The starting design is a helical minibinder of 75 residues, set against the late competence development protein ComFB from Planktothrix. The target sequence used here may represent a single domain.

Target: MKNIQQNEPVYGFRNAMEELALEELERQLQNLPPELVQSINQIDVITYALNRLPPLYASTEEGYQWQQQQARKSMKGFIYRMIKLSIKVSQRQGKVFSIPLKVSQQLIGQDLKFLSENS

Starting binder: MKKETRDAVEKKIKEVKAKDIPDEEDFEQNADITAALNQLYAQAVAAGEDEDAKEIMGYILELWELNQKIAEMHS

Predicted structure:
Amino acid sequence: MKNIQQNEPVYGFRNAMEELALEELERQLQNLPPELVQSINQIDVITYALNRLPPLYASTEEGYQWQQQQARKSMKGFIYRMIKLSIKVSQRQGKVFSIPLKVSQQLIGQDLKFLSENS
Amino acid sequence: MKKETRDAVEKKIKEVKAKDIPDEEDFEQNADITAALNQLYAQAVAAGEDEDAKEIMGYILELWELNQKIAEMHS
């Protein structure tokens, strides 16, 4: 019988650059023809960009908000140009056989439940 | 860190710093070097090679600073 009444808070960390990069990607896609947008692998674009942008990890809500505010002031151009580059790179033809990465709930906040009861 | 890799990274940084107006290709090359260095950094950390990891992170920070400046020049 599985106990689902765990109310413990989930503590963690986040890279504030992820949301900033996603916002910029959405903005730039809105300026492209729809048929071009359909040809773009948005997950590939964001992963390419995030590996080439400075991470802005925070472990508190206050730190996360502060990181975003500072990056909006000083890194807007960097994020803009990196997303623009990432879209351009994603459109270059390269024959790649790949399996998309599945997102597991084990990676976000369920690892403790999974490890403690999966038998 | 391998000497060949260090020499290539330092050569690129020096070339970009010497330009009055670095271009989009410089930005892309800096970005690609950054991604490659991030993998080397992770390897050095996993191997407990603290001085190598520190050196690699120094180059990563320098490349980020250069690309920030390039982006500012072209915005």

All structures and outcomes described here are computed, so every effect on binding is a prediction rather than a measurement.

The binder presents its second and third helices to a mostly helical site. On helix 2, Phe27 rests against the target's Phe78, Arg81, Met82 and Leu85, while Ala31 and Ala35 lie against target Arg52. The binder's Glu24, Glu28 and Asp32 form salt bridges with the target's Lys88, Arg92 and Arg52, respectively, and binder Asn38 hydrogen-bonds to the backbone of target Asn51.

On helix 3, Trp64 covers the target's Leu53, Pro54 and Pro55. The binder's Asn67, Gln68 and Ala71 gather around target Phe78, and binder His74 makes a backbone hydrogen bond to target Arg81. This design is the first baseline. Changes always refer to the binder, and a mutant replaces the baseline only by scoring above it.

## Mutant 1

E24L+F27L scores far below the baseline, and the calculation cannot place it reliably. Leucine at 24 has no charge to pair with target Lys88, and leucine at 27 offers less surface than the ring that lay against target Phe78, Arg81, Met82 and Leu85. Either loss could be responsible.

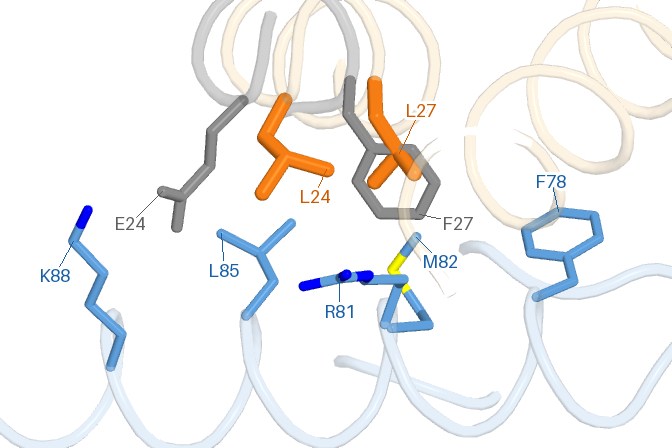
E24L+F27L near target Phe78, Arg81, Met82, Leu85 and Lys88, with old side chains in gray, new ones in orange and target residues in blue. The close-ups each come from a single predicted structure, whose polar contacts are dashed; the text follows the consensus of the predictions, so the two can differ.

## Mutant 2

With E24Y alone, predicted binding is much weaker, and no dependable pose emerges. Tyrosine can form hydrogen bonds, but it is bulky and neutral and cannot replace the salt bridge to target Lys88. This suggests that negative charge matters at position 24.

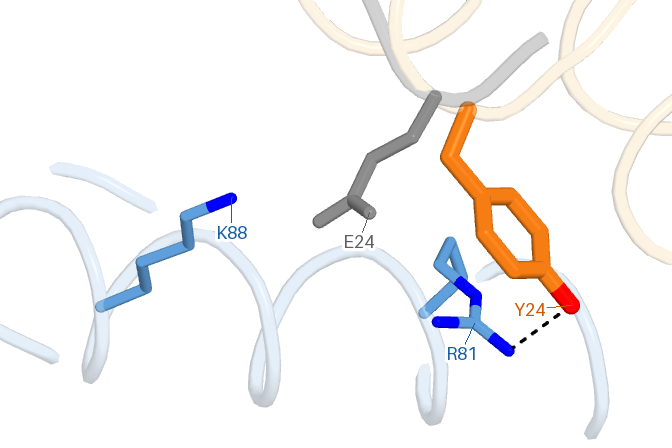
E24Y beside target Arg81 and Lys88.

## Mutant 3

E24D scores about level with the baseline and is not carried forward. The shorter acid pairs with target Arg81 instead of Lys88, while binder His74 loses its backbone hydrogen bond to Arg81. Set beside the tyrosine result, this implies that the charge counts for more than the particular basic partner.

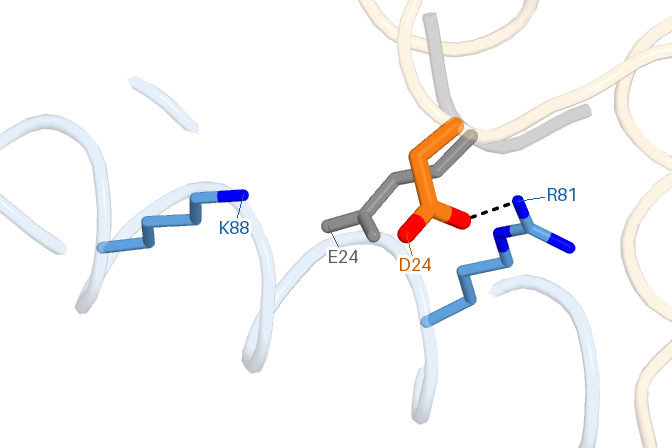
E24D with target Arg81 and Lys88.

## Mutant 4

K54E is strongly disfavored by the calculation, which finds no convincing complex. Binder Lys54, on helix 3, has no persistent contact with the target, so the interface does not explain the result. Reversing a charge might disturb interactions within the binder, but that is conjecture.

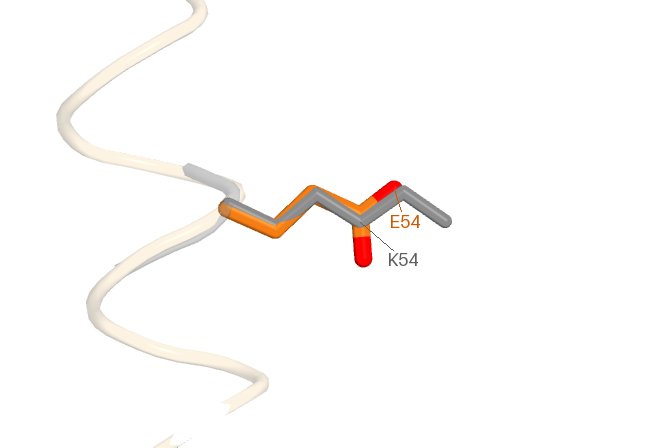
K54E overlaid on the baseline pose, with no target residue near enough to show.

## Mutant 5

For E28G+D32K+N67S+Q68P, predicted affinity is far lower and the binding mode is uncertain. The first two changes remove the acids paired with target Arg92 and Arg52, and the new lysine would likely repel the latter. Binder Asn67 and Gln68 both touched target Phe78, and Gln68 also hydrogen-bonded to the backbone of target Ser74. Glycine and proline tend to destabilize helices as well, so there are several plausible causes.

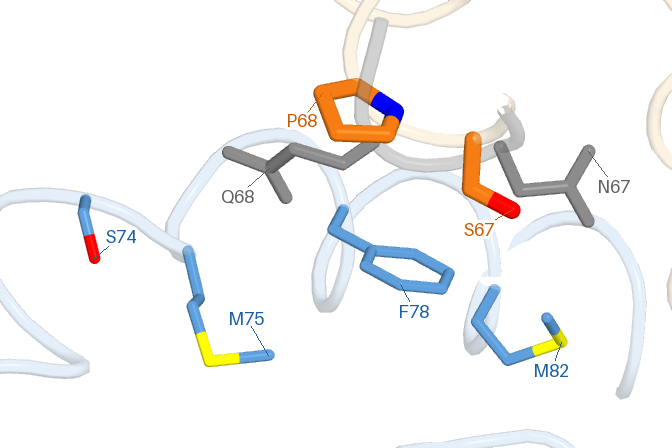
Q68P and N67S overlaid on the baseline pose, near target Ser74, Met75, Phe78 and Met82.

## Mutant 6

F27L+N67Q+I70L+E72I is predicted to diminish binding sharply, leaving no trustworthy pose. Binder Ile70 had no lasting target contact, and Glu72 only grazed target Ser74. Suspicion therefore falls on positions 27 and 67, where a smaller side chain and a longer amide replace two neighbors of target Phe78.

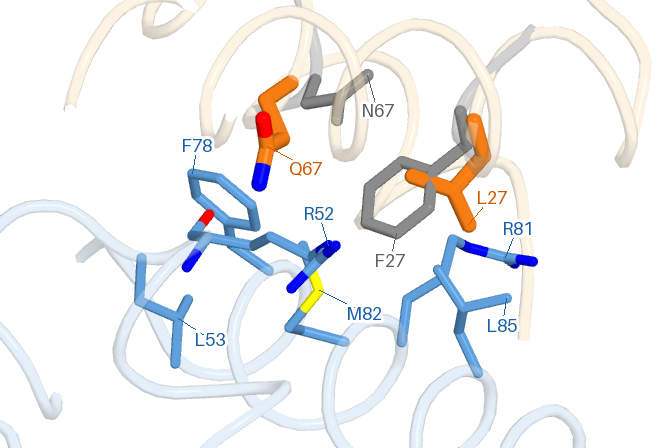
F27L and N67Q overlaid on the baseline pose, with target Arg52, Leu53, Phe78, Arg81, Met82 and Leu85.

## Mutant 7

The single change N67I scores far below the baseline and cannot be positioned with confidence. Binder Asn67 lies against target Phe78, so a hydrophobic replacement might seem a natural match. Isoleucine, however, branches close to the backbone and lacks the polar amide. The position may depend on asparagine's particular shape and polarity.

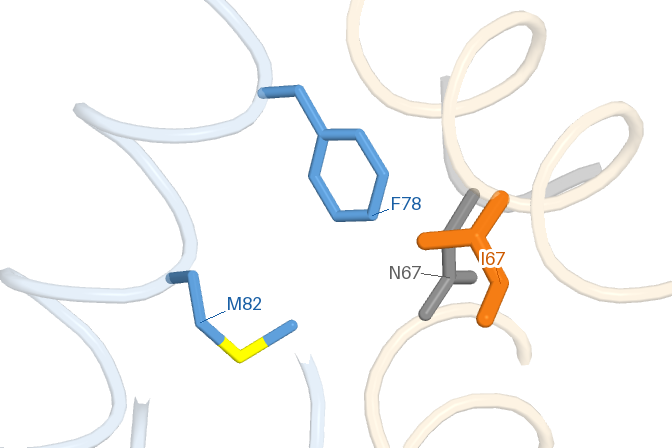
N67I next to target Phe78 and Met82.

## Mutant 8

Predicted binding is much weaker for A31T+N67Y+A71L+S75Q, whose placement is unresolved. Binder Ala31 sat against target Arg52 and Met82, Asn67 against Phe78, and Ala71 against Phe78 and Arg81, whereas binder Ser75 only brushed Arg81. Every replacement is larger, and the added bulk could hold the helices away from the target.

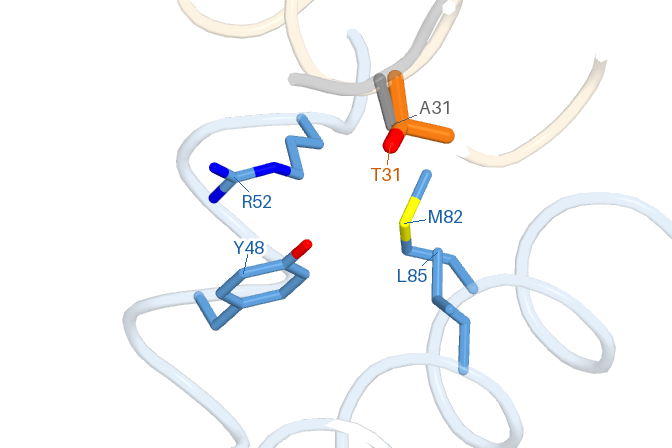
A31T among target Tyr48, Arg52, Met82 and Leu85.

## Mutant 9

T5I+T34V+W64L+K69A scores above the baseline and replaces it. Binder Leu64 keeps the contacts that tryptophan made with target Leu53 and Pro54 but gives up Pro55, so this nonpolar patch apparently does not require a large ring. Binder Val34 lightly touches target Asn51, as threonine did, and now Arg52 as well.

Positions 5 and 69 make no sustained target contact before or after, although they might influence the binder's fold. Since the changes arrive together, none can be credited individually.

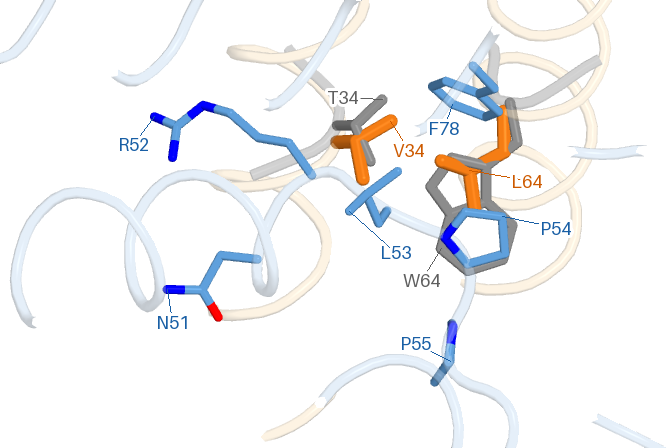
W64L and T34V with target Asn51, Arg52, Leu53, Pro54, Pro55 and Phe78.

## Mutant 10

E28R+A31G+D32S+A71M is heavily disfavored relative to the new baseline, and no reliable complex is found. Arginine at 28 puts a positive charge where glutamate paired with target Arg92. Serine at 32 cannot keep aspartate's salt bridge to target Arg52 and may also miss its hydrogen bond to target Tyr48. Glycine removes the methyl group at 31, while methionine could crowd target Phe78.

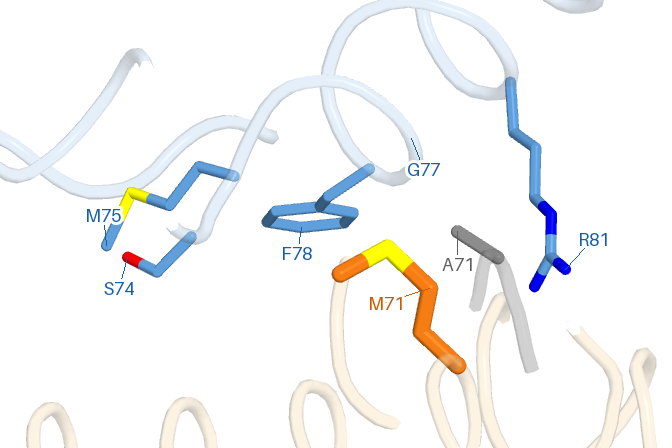
A71M near target Ser74, Met75, Gly77, Phe78 and Arg81.

## Mutant 11

Predicted affinity is far lower with N38L+L64F, and its pose is in doubt. Leucine at 38 cannot make asparagine's hydrogen bond to the backbone of target Asn51. Phenylalanine at 64 alters the fit against target Leu53 and Pro54, but the larger tryptophan was accommodated there. The lost hydrogen bond is thus a reasonable, though unproven, explanation.

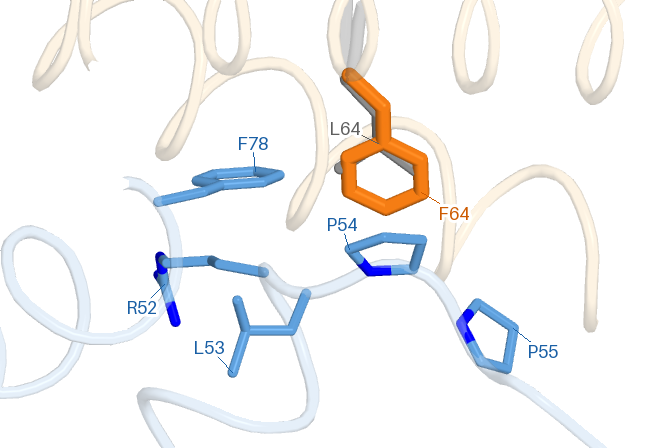
L64F beside target Arg52, Leu53, Pro54, Pro55 and Phe78.

## Mutant 12

A35M+L64I scores well below the baseline, a large drop with no settled binding mode. Methionine adds length where alanine lay close to target Arg52, and it might disturb that arginine's pairing with binder Asp32. Isoleucine keeps the volume of Leu64 but presents a different shape to target Leu53 and Pro54. The two effects cannot be separated.

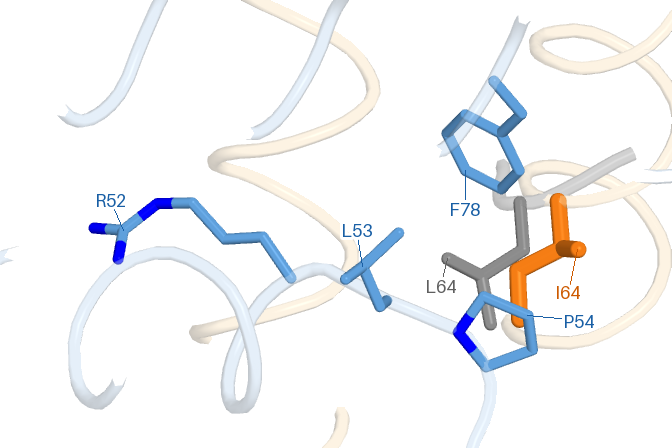
L64I with target Arg52, Leu53, Pro54 and Phe78.

## Mutant 13

A71K by itself is predicted to diminish binding greatly, and the model offers no credible placement. Binder Ala71 fits against target Phe78, close to Arg81. Lysine brings both a long chain and a positive charge to this spot. The earlier mutants containing leucine or methionine here are consistent with limited room, although they carried other changes.

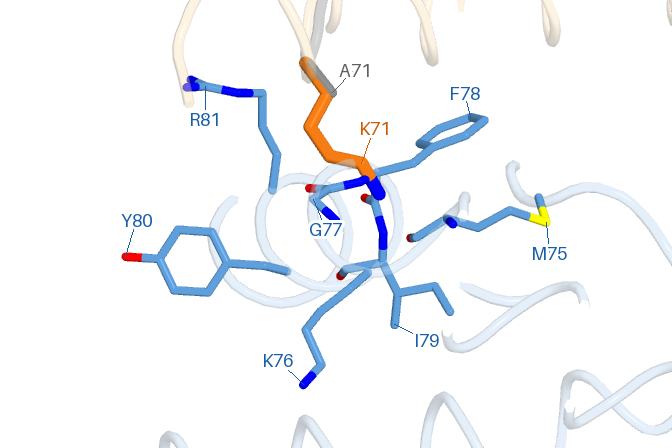
A71K overlaid on the baseline pose, near target residues Met75 through Arg81, including Phe78.

## Mutant 14

E24R+F27M+A35Y+A71D is strongly disfavored by the calculation. The binder shifts and gains contacts: its Asp71 forms salt bridges with target Arg81 and Lys84, and its Tyr35 lies against target Asn51 and Arg52. Binder Val34, Asn38 and Tyr41 also engage the target's Arg52, Leu53 backbone and Pro55, respectively.

The losses appear to outweigh these gains. Binder Met27 only skims target Leu85, and positions 67 and 71 leave target Phe78. Binder Asp32 loses its hydrogen bond to target Tyr48, and Leu64 leaves target Leu53. Binder Arg24 sits near the like charge of target Lys88, which the baseline glutamate touched only lightly. New salt bridges seem a poor exchange for the original packing.

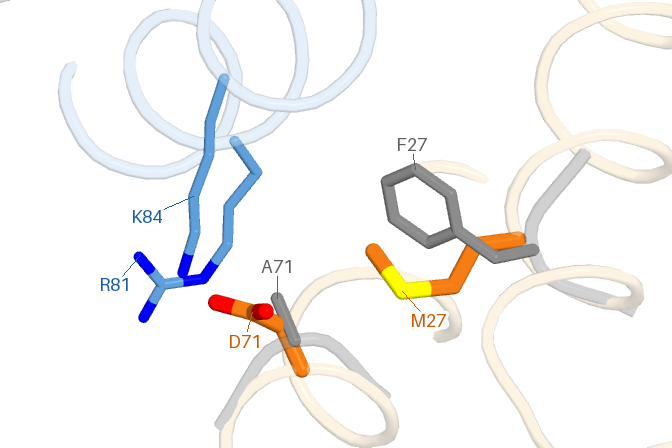
A71D and F27M, with the baseline binder overlaid on the new pose and target Arg81 and Lys84 shown.

## Mutant 15

With M57Q, predicted binding is stronger, and this mutant becomes the baseline. Neither side chain at this helix 3 position stays in touch with the target, and binder His74 loses its backbone hydrogen bond to target Arg81. The contacts do not account for the gain. Glutamine may simply suit the local environment within the binder better.

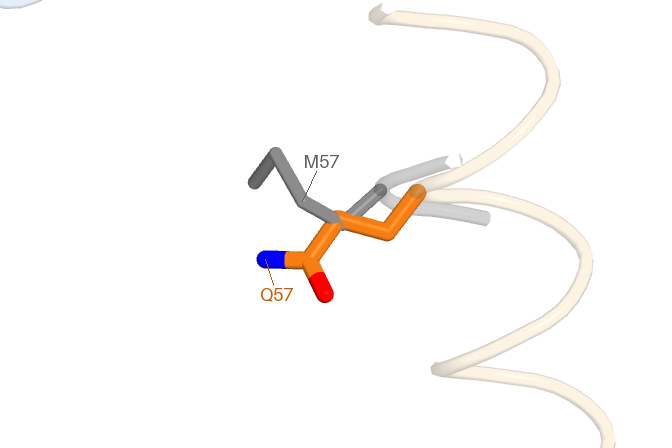
M57Q, with no target residue close enough to appear.

## Mutant 16

D20E leaves predicted affinity essentially unchanged, so Asp20 stays. The change lengthens an acidic side chain in a binder loop, and neither version contacts the target consistently. The modeled pose shifts, but without a clear benefit or cost.

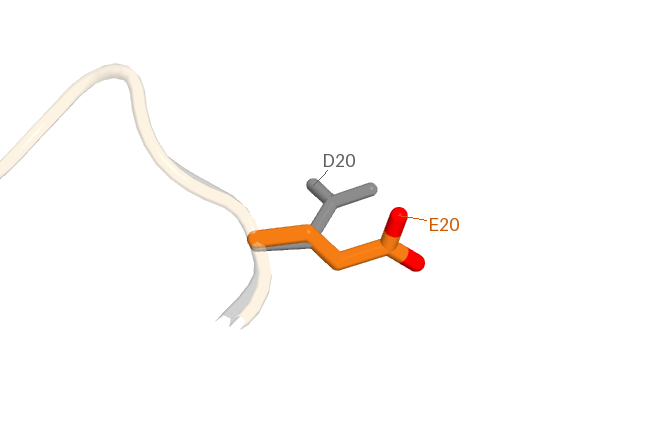
D20E, with the baseline binder overlaid on the new pose and no target residue within range.

## Mutant 17

A42S+E72D is predicted to boost binding, and both changes join the baseline. Position 42 on helix 2 remains out of regular contact, and binder Asp72 grazes target Ser74 just as glutamate did. The differences appear elsewhere, as binder Glu24 gains a salt bridge to target Arg81 and binder His74 recovers its backbone hydrogen bond to that residue. A subtle adjustment around Arg81 may explain the gain, although neither change is tested alone.

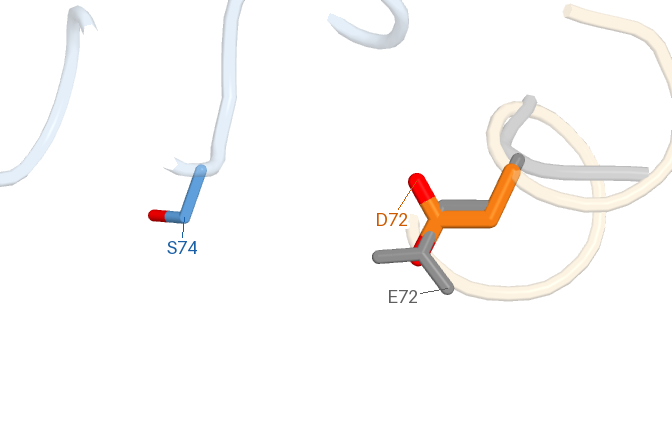
E72D beside target Ser74.

## Mutant 18

F27L+D32N+A35E+Q68Y scores far below the baseline, with no dependable pose. Leucine again replaces the ring at 27, and asparagine removes the charge that paired binder Asp32 with target Arg52. Glutamate at 35 could in principle supply that charge, but it occupies a close contact previously filled by alanine. Tyrosine at 68 removes the amide that bonded to the backbone of target Ser74. Any of these could contribute.

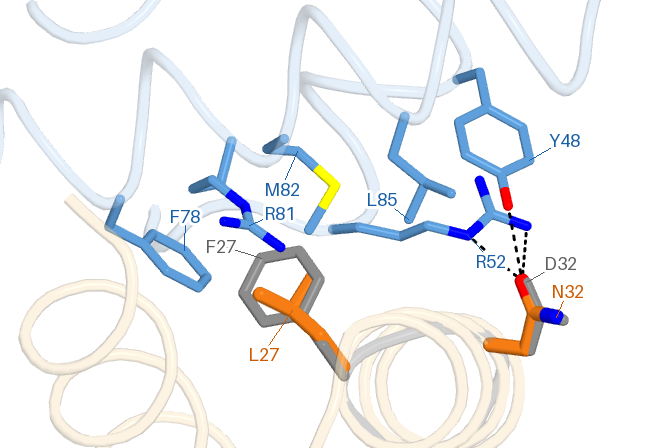
F27L and D32N with target Tyr48, Arg52, Phe78, Arg81, Met82 and Leu85.

## Mutant 19

For E28Q+A31R, predicted affinity is much lower and the complex is poorly defined. Glutamine at 28 might preserve the contact with target Leu85, but it cannot form the salt bridge to target Arg92. Arginine at 31 places a large cation where alanine lay against target Arg52. Both changes probably work against this basic surface.

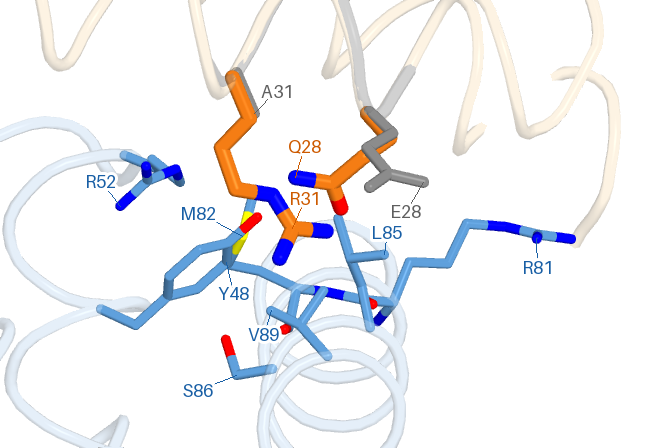
E28Q+A31R overlaid on the baseline pose, near target Tyr48, Arg52, Arg81, Met82, Leu85, Ser86 and Val89.

## The resulting design

The best design is mutant 17, which carries T5I+T34V+A42S+M57Q+W64L+K69A+E72D. It scores far above the start, and its interface is predicted with confidence. Among the original main contact residues only position 64 has changed, and its leucine now touches target Phe78 as well as Leu53 and Pro54.

Final binder: MKKEIRDAVEKKIKEVKAKDIPDEEDFEQNADIVAALNQLYSQAVAAGEDEDAKEIQGYILELLELNQAIADMHS

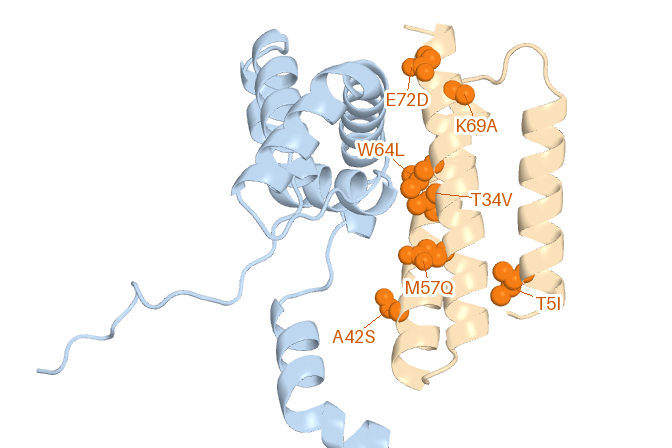
The complete final complex, with the target in pale blue, the binder in pale orange and side chains that differ from the start as orange spheres.

## What the target asks of a binder

The predictions favor a close fit over the target's Phe78, Met82 and Leu85, flanked by acids that meet its basic residues. On the binder, this means an aromatic Phe27, small alanines at 31, 35 and 71, and negative charges at 24, 28 and 32, facing target Arg81 or Lys88, Arg92 and Arg52. Either glutamate or aspartate serves at 24.

The favored designs also keep binder Asn67 against target Phe78, Asn38 and Gln68 as hydrogen-bond partners for the target backbone, and His74 beside target Arg81. A nonpolar residue at 64, leucine in the best design, covers target Leu53 and Pro54. The evidence is most direct at positions 24, 67 and 71, which were changed singly, and the other preferences are inferred from contacts and combined changes.

The calculations argue against neutralizing or reversing the interface acids, enlarging the closely fitted alanines, or replacing Phe27 or Asn67. The favorable changes lie mostly at the edge of the interface or outside it, but such positions also need care, since an acid in place of binder Lys54 is strongly disfavored.